Engineer: Which surface of the target, the clostridial protein GrdX, does this 63-residue minibinder cover?
Target: MKNIRCLTNNPMVIDRGLPFVDAMPGSSVVELFRAVRKEIMGGYRLITHPLTGSMGPDRNPYKSIMLAGIPGKVDPRSLEIIERAIGFAEGFTETEMHSNWDSSTLKDFQLIDMDFIKEYLNGSEEPFL
Starting binder: SSYKEARMIILVYRAYIILKQNGLDFTDDNIKEVLREVLKEKGDDNEEDVKMLLEMFKEMFLQ

A model of the two together, with the target as the first chain:
């Protein structure tokens, strides 16, 4: 897969220091998805689903989204997927959203998110915590 | 889903990731061993919690 990029707010992914990772530390899920939409409009397609993890917690504040460049066009399927993901995430922002997770739980969320993109991460020598 | 239930689902998912990344079979013994480790990290040494999370694991990943 050529011209791959990762947009992420996950500090575990950011700390890997990989050249294809665009860091958005401190960004909300909604802000991250809006940045992904901008990249899709600029000629990238989704290679991971922004709402992947139906088996995990449904309110993970950390997301890592893999994209691949497509020459000269906007992928309508990626656009549809990201627009639905933005709408879903905005629902969490506009309703009660539990943000009192302890630091241990936030670290677990980071590990779960990183696992969804593990095949794109070189060197799995980072310890599992 | 309550905060406590969500936390338990997170722990089960953590155990799944650990087993998968270490190439361990999804046997009861392997799952329980990893669940004990994850629970111990959270200050929980209760074997009843291990048994409960094992059943959750089976429902989530072995159906």
């Amino acid at each position: 897969m050529k011209n791959i990029r990762c947009l992420t707010n996950n500090p575990m992914v950011i700390d890997r220091g990989l050249p294809f990772v665009d860091a958005m530390p401190g960004s909300s899920v909604v802000e991250l998805f809006r940045a992904v939409r901008k990249e899709i409009m600029g000629g990238y397609r989704l290679i991971t689903h922004p709402l992947t993890g139906s088996m995990g917690p449904d309110r993970n504040p950390y997301k890592s989204i893999m994209l691949a460049g497509i020459p000269g066009k906007v992928d309508p399927r990626s656009l549809e997927i990201i627009e639905r993901a933005i709408g879903f995430a905005e629902g969490f922002t506009e309703t009660e959203m539990h943000s009192n997770w302890d630091s241990s739980t936030l670290k677990d969320f980071q590990l779960i998110d990183m696992d969804f993109i593990k095949e794109y991460l070189n060197g799995s020598e980072e310890p599992f915590l | 889903s309550s905060y406590k239930e969500a936390r338990m689902i997170i722990l089960v998912y953590r155990a799944y990731i650990i087993l998968k990344q270490n190439g361990l079979d999804f046997t009861d013994d392997n799952i329980k061993e990893v669940l004990r480790e994850v629970l111990k990290e959270k200050g929980d040494d209760n074997e009843e919690d291990v048994k409960m999370l094992l059943e959750m694991f089976k429902e989530m990943f072995l159906q």

Analyst: Mainly a helix bearing acidic D108 and D115 beside hydrophobic F109, I112 and F116, plus loops holding M55, P57 and W101. The binder lays its first helix along it. Every structure and binding change here is computed, and none is confirmed by measurement. Each mutant is compared with the baseline, the best design so far.

Engineer: Does Y13F+I17K leave predicted binding better or worse?

Analyst: Worse, with no reliable pose. Binder Y13 lies against target M55, G56, I112 and F116, and I17 against I112 and D115. Losing the hydroxyl or putting charge beside I112 could be responsible.

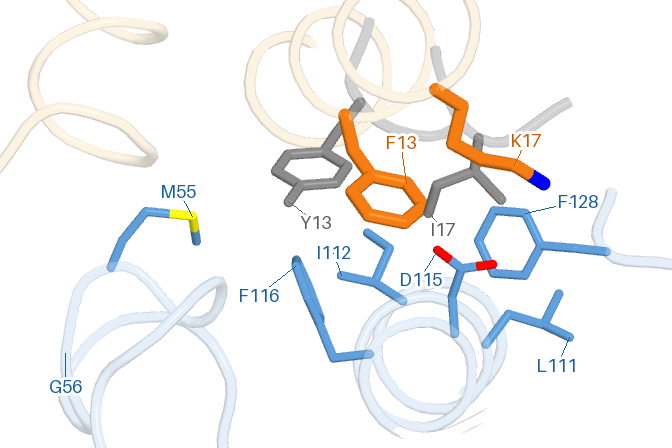
Y13F+I17K near target M55, I112, D115 and F116, with old side chains gray, new ones orange and target residues blue. Only one of the repeated predictions is pictured each time, with dashes for its possible hydrogen bonds; the discussion ignores those that don't recur across predictions.

Engineer: Your predicted verdict on Q21V+F61Y: tighter, looser or the same?

Analyst: Much looser, and the placement is uncertain. Valine cannot keep Q21's hydrogen bond to target D115. Binder F61, in the third helix, has no lasting target contact, so any effect there may be indirect.

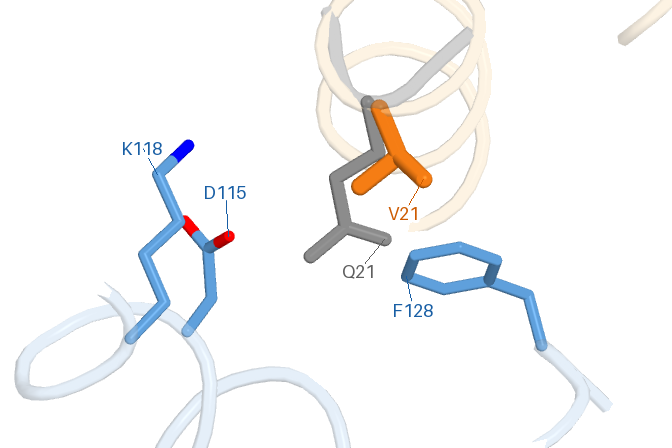
Q21V laid onto the baseline pose, near target D115 and K118.

Engineer: Is L11W+K20F expected to improve or worsen binding?

Analyst: Worsen it, leaving no dependable pose. Phenylalanine gives up K20's salt bridge to target D115, while tryptophan adds bulk where L11 only grazes D108. Their effects can't be separated.

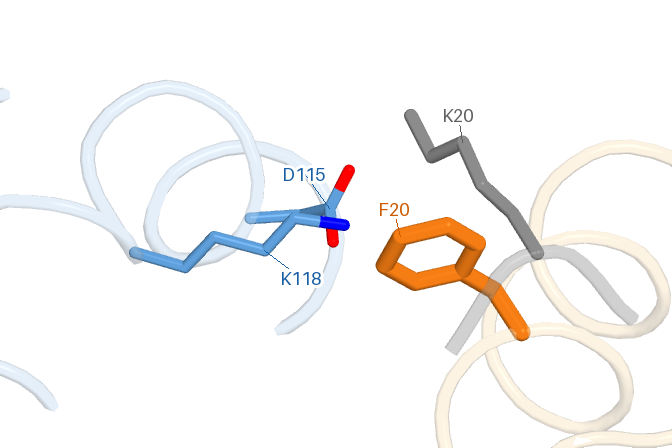
K20F near target D115 and K118.

Engineer: Is predicted binding lower or higher after R14H+K42Y?

Analyst: Far lower, with no convincing pose. Binder R14 and second-helix K42 both form salt bridges with target D108, and K42 hydrogen-bonds to S104. Largely uncharged replacements probably leave that acid poorly partnered.

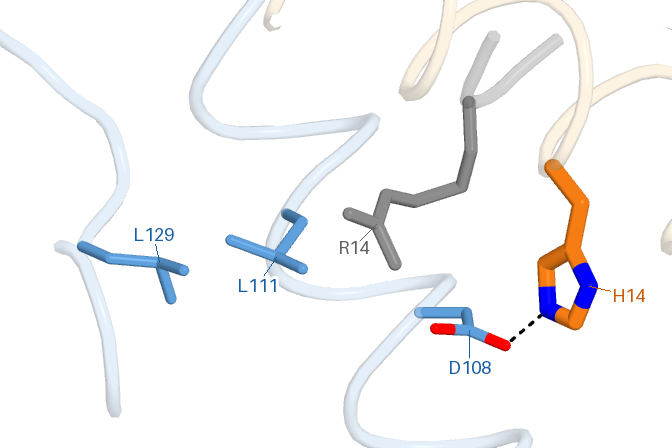
R14H near target D108 and L111.

Engineer: Does A6M+Y16R improve the modelled fit?

Analyst: Yes, predicted binding improves, and this becomes the baseline. A6 reaches only target W101, whereas M6 also meets P57 and F109, plausibly filling a hydrophobic gap. R16 just brushes D115 and may share the credit. Binder R14 loses touch with target L111.

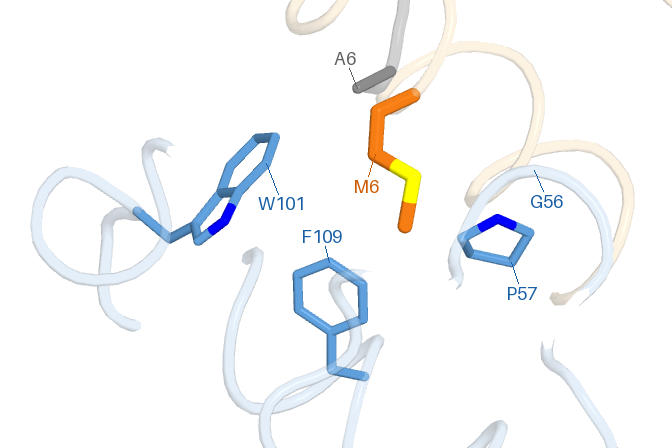
A6M near target P57, W101 and F109.

Engineer: Is Y3E+M6A+I10L+D25P predicted to bind better or worse?

Analyst: Worse. Alanine surrenders target P57 and F109, consistent with methionine's reach mattering. E3 keeps W101 but loses Y3's hydrogen bonds to N100 and the M97 backbone. L10 retains I10's contacts and adds M55, while binder loop position 25 stays off the interface.

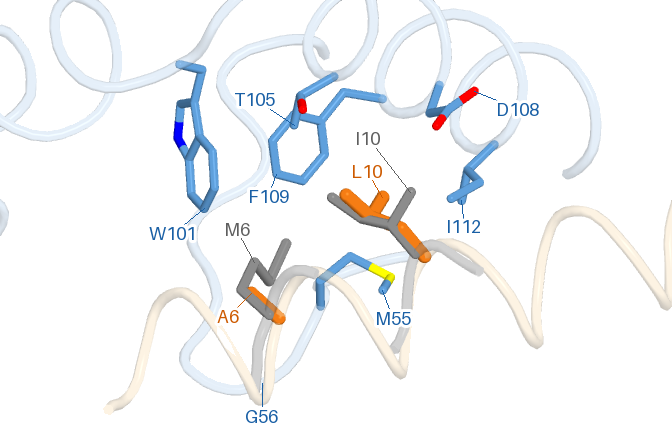
I10L+M6A near target M55, W101, F109 and I112.

Engineer: And I9V+I10M+Y13L+R16M: tighter, looser or the same in the prediction?

Analyst: Much looser. L13 keeps target I112 but loses M55 and F116, suggesting that leucine covers less of this patch than the ring. V9 and M16 lose faint contacts. M10 gaining P57 and R14 regaining L111 do not compensate.

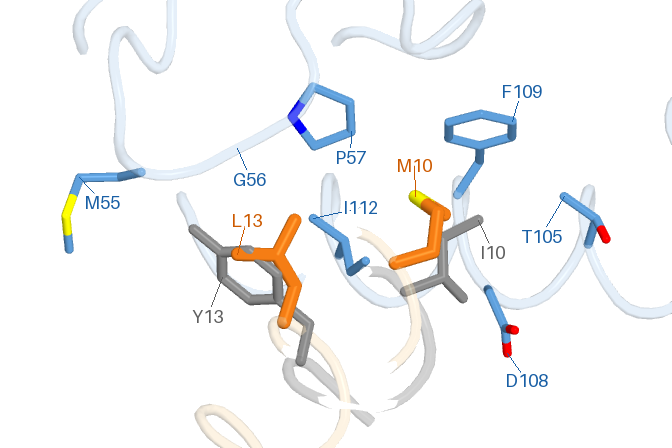
I10M+Y13L near target M55, P57, F109 and I112.

Engineer: Should M6F+R7N improve or worsen computed binding?

Analyst: Worsen it greatly, and the pose is unresolved. A rigid ring may not fit where methionine bends among target P57, W101 and F109. Asparagine also cannot keep R7's salt bridge to target D102.

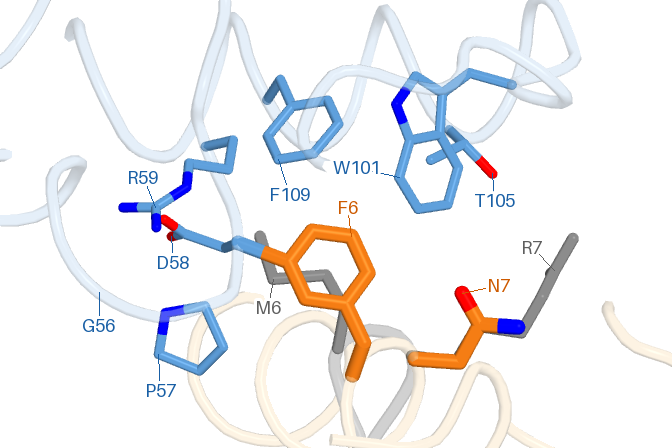
M6F+R7N near target P57, W101 and F109.

Engineer: Is expected binding lower or higher with M6Y+K42H?

Analyst: Far lower, without a trustworthy pose. Another ring replaces methionine, but histidine is also a shorter, mostly neutral substitute for K42 beside target S104 and D108. Either could be the cause.

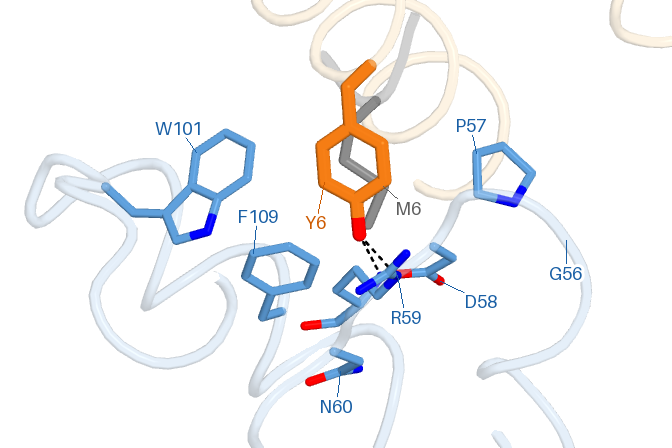
M6Y near target P57, W101 and F109.

Engineer: Does R14P+K42P improve complementarity?

Analyst: No, predicted binding worsens sharply and no firm pose emerges. The binder's charged partners for target D108 disappear, and proline probably disrupts both helices.

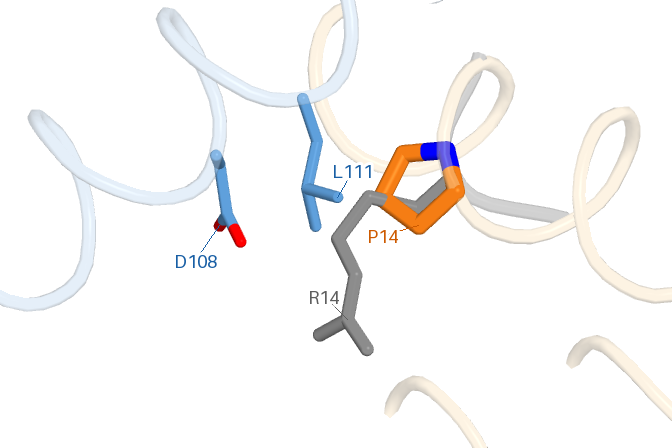
R14P laid onto the baseline pose, near target D108 and L111.

Engineer: Does R14S+R16W leave modelled binding better or worse?

Analyst: Far worse, with the docking in doubt. Serine cannot replace R14's salt bridge to target D108, and binder K42 remaining is not enough. The bulky W16, replacing a light contact with D115, may contribute.

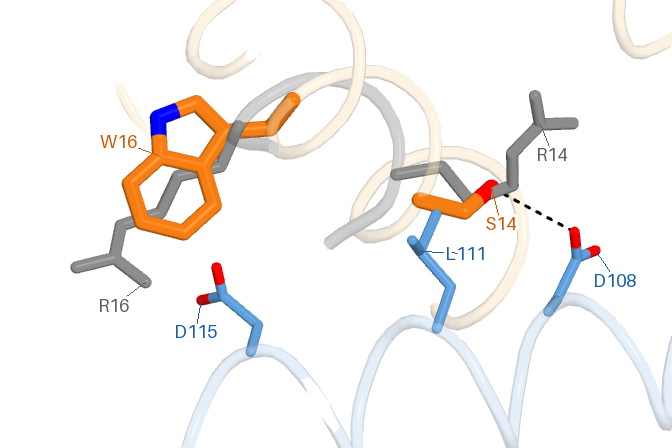
R14S+R16W near target D108, L111 and D115.

Engineer: What is the predicted verdict on R7T+Y13N+I17V+K20R?

Analyst: Much looser, and the binder shifts. T7 loses the salt bridge to target D102, N13 loses F116, and I10 slips off I112. V17 keeps its contacts, and R20 still pairs with D115, adding a backbone hydrogen bond with K118. Reduced hydrophobic coverage is a plausible cause.

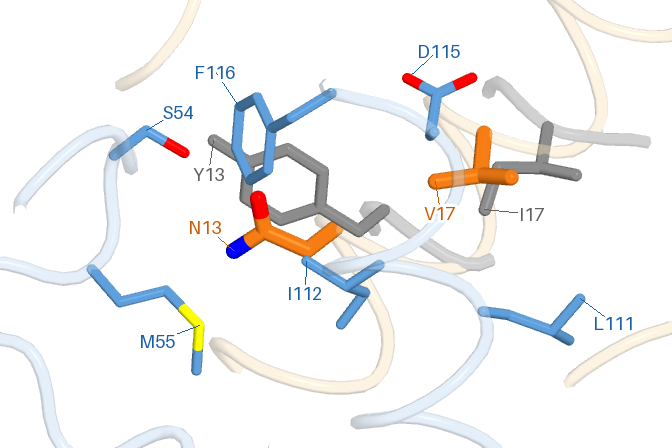
Y13N+I17V near target M55, I112, D115 and F116.

Engineer: Is Y3V+K20H predicted to improve or worsen binding?

Analyst: Neither; it looks neutral, so the baseline stays. V3 keeps target W101 but drops the bonds to M97 and N100. H20 loses the D115 salt bridge and only skims K118. Those polar contacts appear dispensable here.

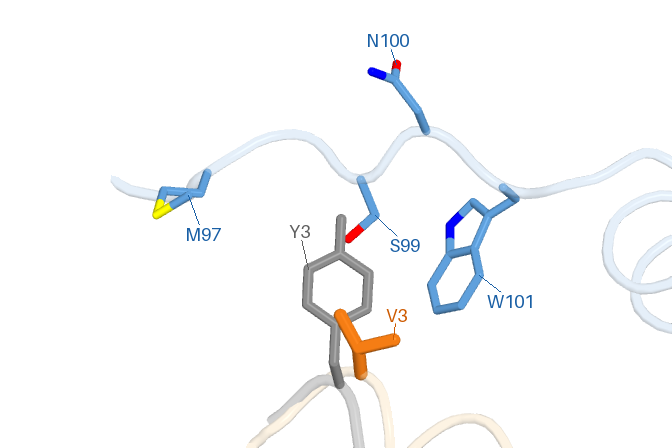
Y3V near target M97, N100 and W101.

Engineer: Is computed binding lower or higher after Y3K+Q21D?

Analyst: Higher, making this the baseline. Where Q21 only brushes target K118, D21 forms a salt bridge, which may outweigh its closeness to acidic D115. K3 keeps W101 without tyrosine's hydrogen bonds. Binder S2 gains a hydrogen bond to target R59, while R7 loses its D102 pairing.

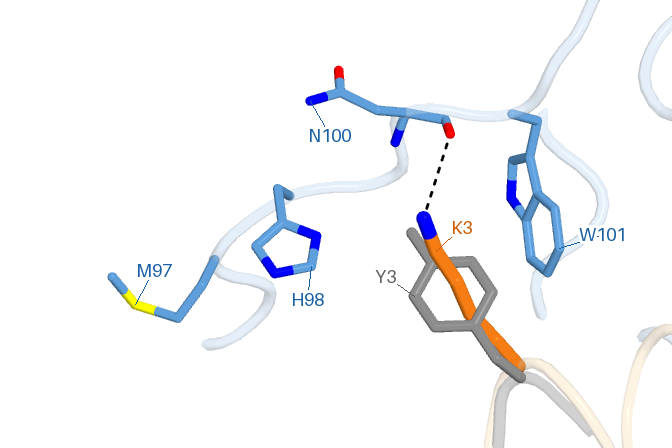
Y3K near target M97, N100 and W101.

Engineer: Does K3Y+R14W improve the fit?

Analyst: No, predicted binding worsens greatly. W14 touches target L111 and hydrogen-bonds to D108, but the salt bridge is gone. Y3 still meets W101, while S2 loses R59 and R7 loses W101. Earlier baselines tolerate Y3, so R14W is the likelier cause.

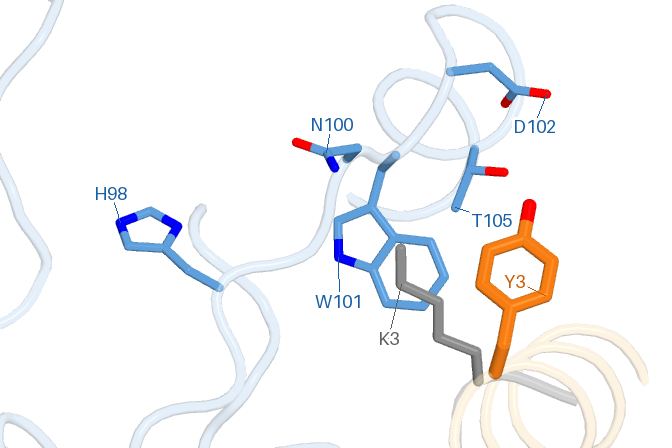
K3Y near target N100 and W101.

Engineer: Does R7K+L11Y+D21E+V34A leave predicted binding better or worse?

Analyst: Better, and it is carried forward. E21 keeps the salt bridge to target K118 without crowding D115, perhaps thanks to its extra length. K7 stays against W101, Y11 and A34 make no stable target contact, and R14 regains L111. That gain comes despite binder E41 approaching target D108 and S2 losing R59. No substitution can be singled out.

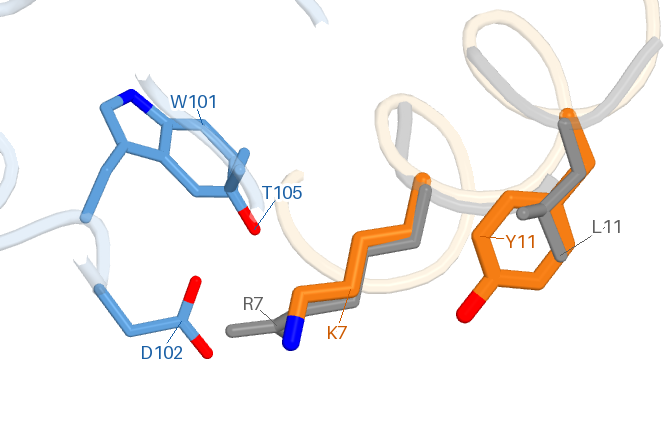
R7K+L11Y near target W101, D102 and T105.

Engineer: Which design is best overall?

Analyst: That one, which is the start plus Y3K+A6M+R7K+L11Y+Y16R+Q21E+V34A. It has a confidently modelled interface and far better predicted binding than the start.
Final binder: SSKKEMKMIIYVYRARIILKENGLDFTDDNIKEALREVLKEKGDDNEEDVKMLLEMFKEMFLQ

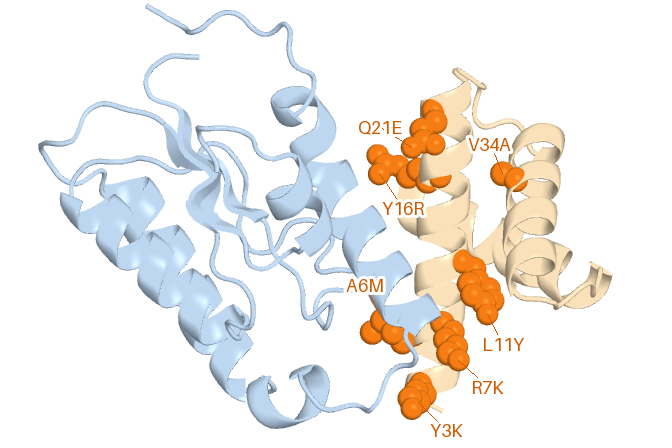
The final complex, with the target pale blue, the binder pale orange and side chains that differ from the start as orange spheres.

Engineer: What does this target want from a binder?

Analyst: The predictions favor a hydrophobic strip with matched charges alongside. Flexible M6 sits against target W101 and F109, I10 against F109 and I112, aromatic Y13 against I112 and F116, and I17 against I112. Long, positive R14 and K42 partner target D108, and an acid at binder position 21 pairs with K118. Positions 3 and 20 look more tolerant, although the final lysines there contact target W101 and D115, respectively.

They disfavor removing the charge at 14 or 42, rings or alanine at 6, smaller side chains at 13, and proline within the helices. Since every mutant combines substitutions, each of these preferences remains an inference.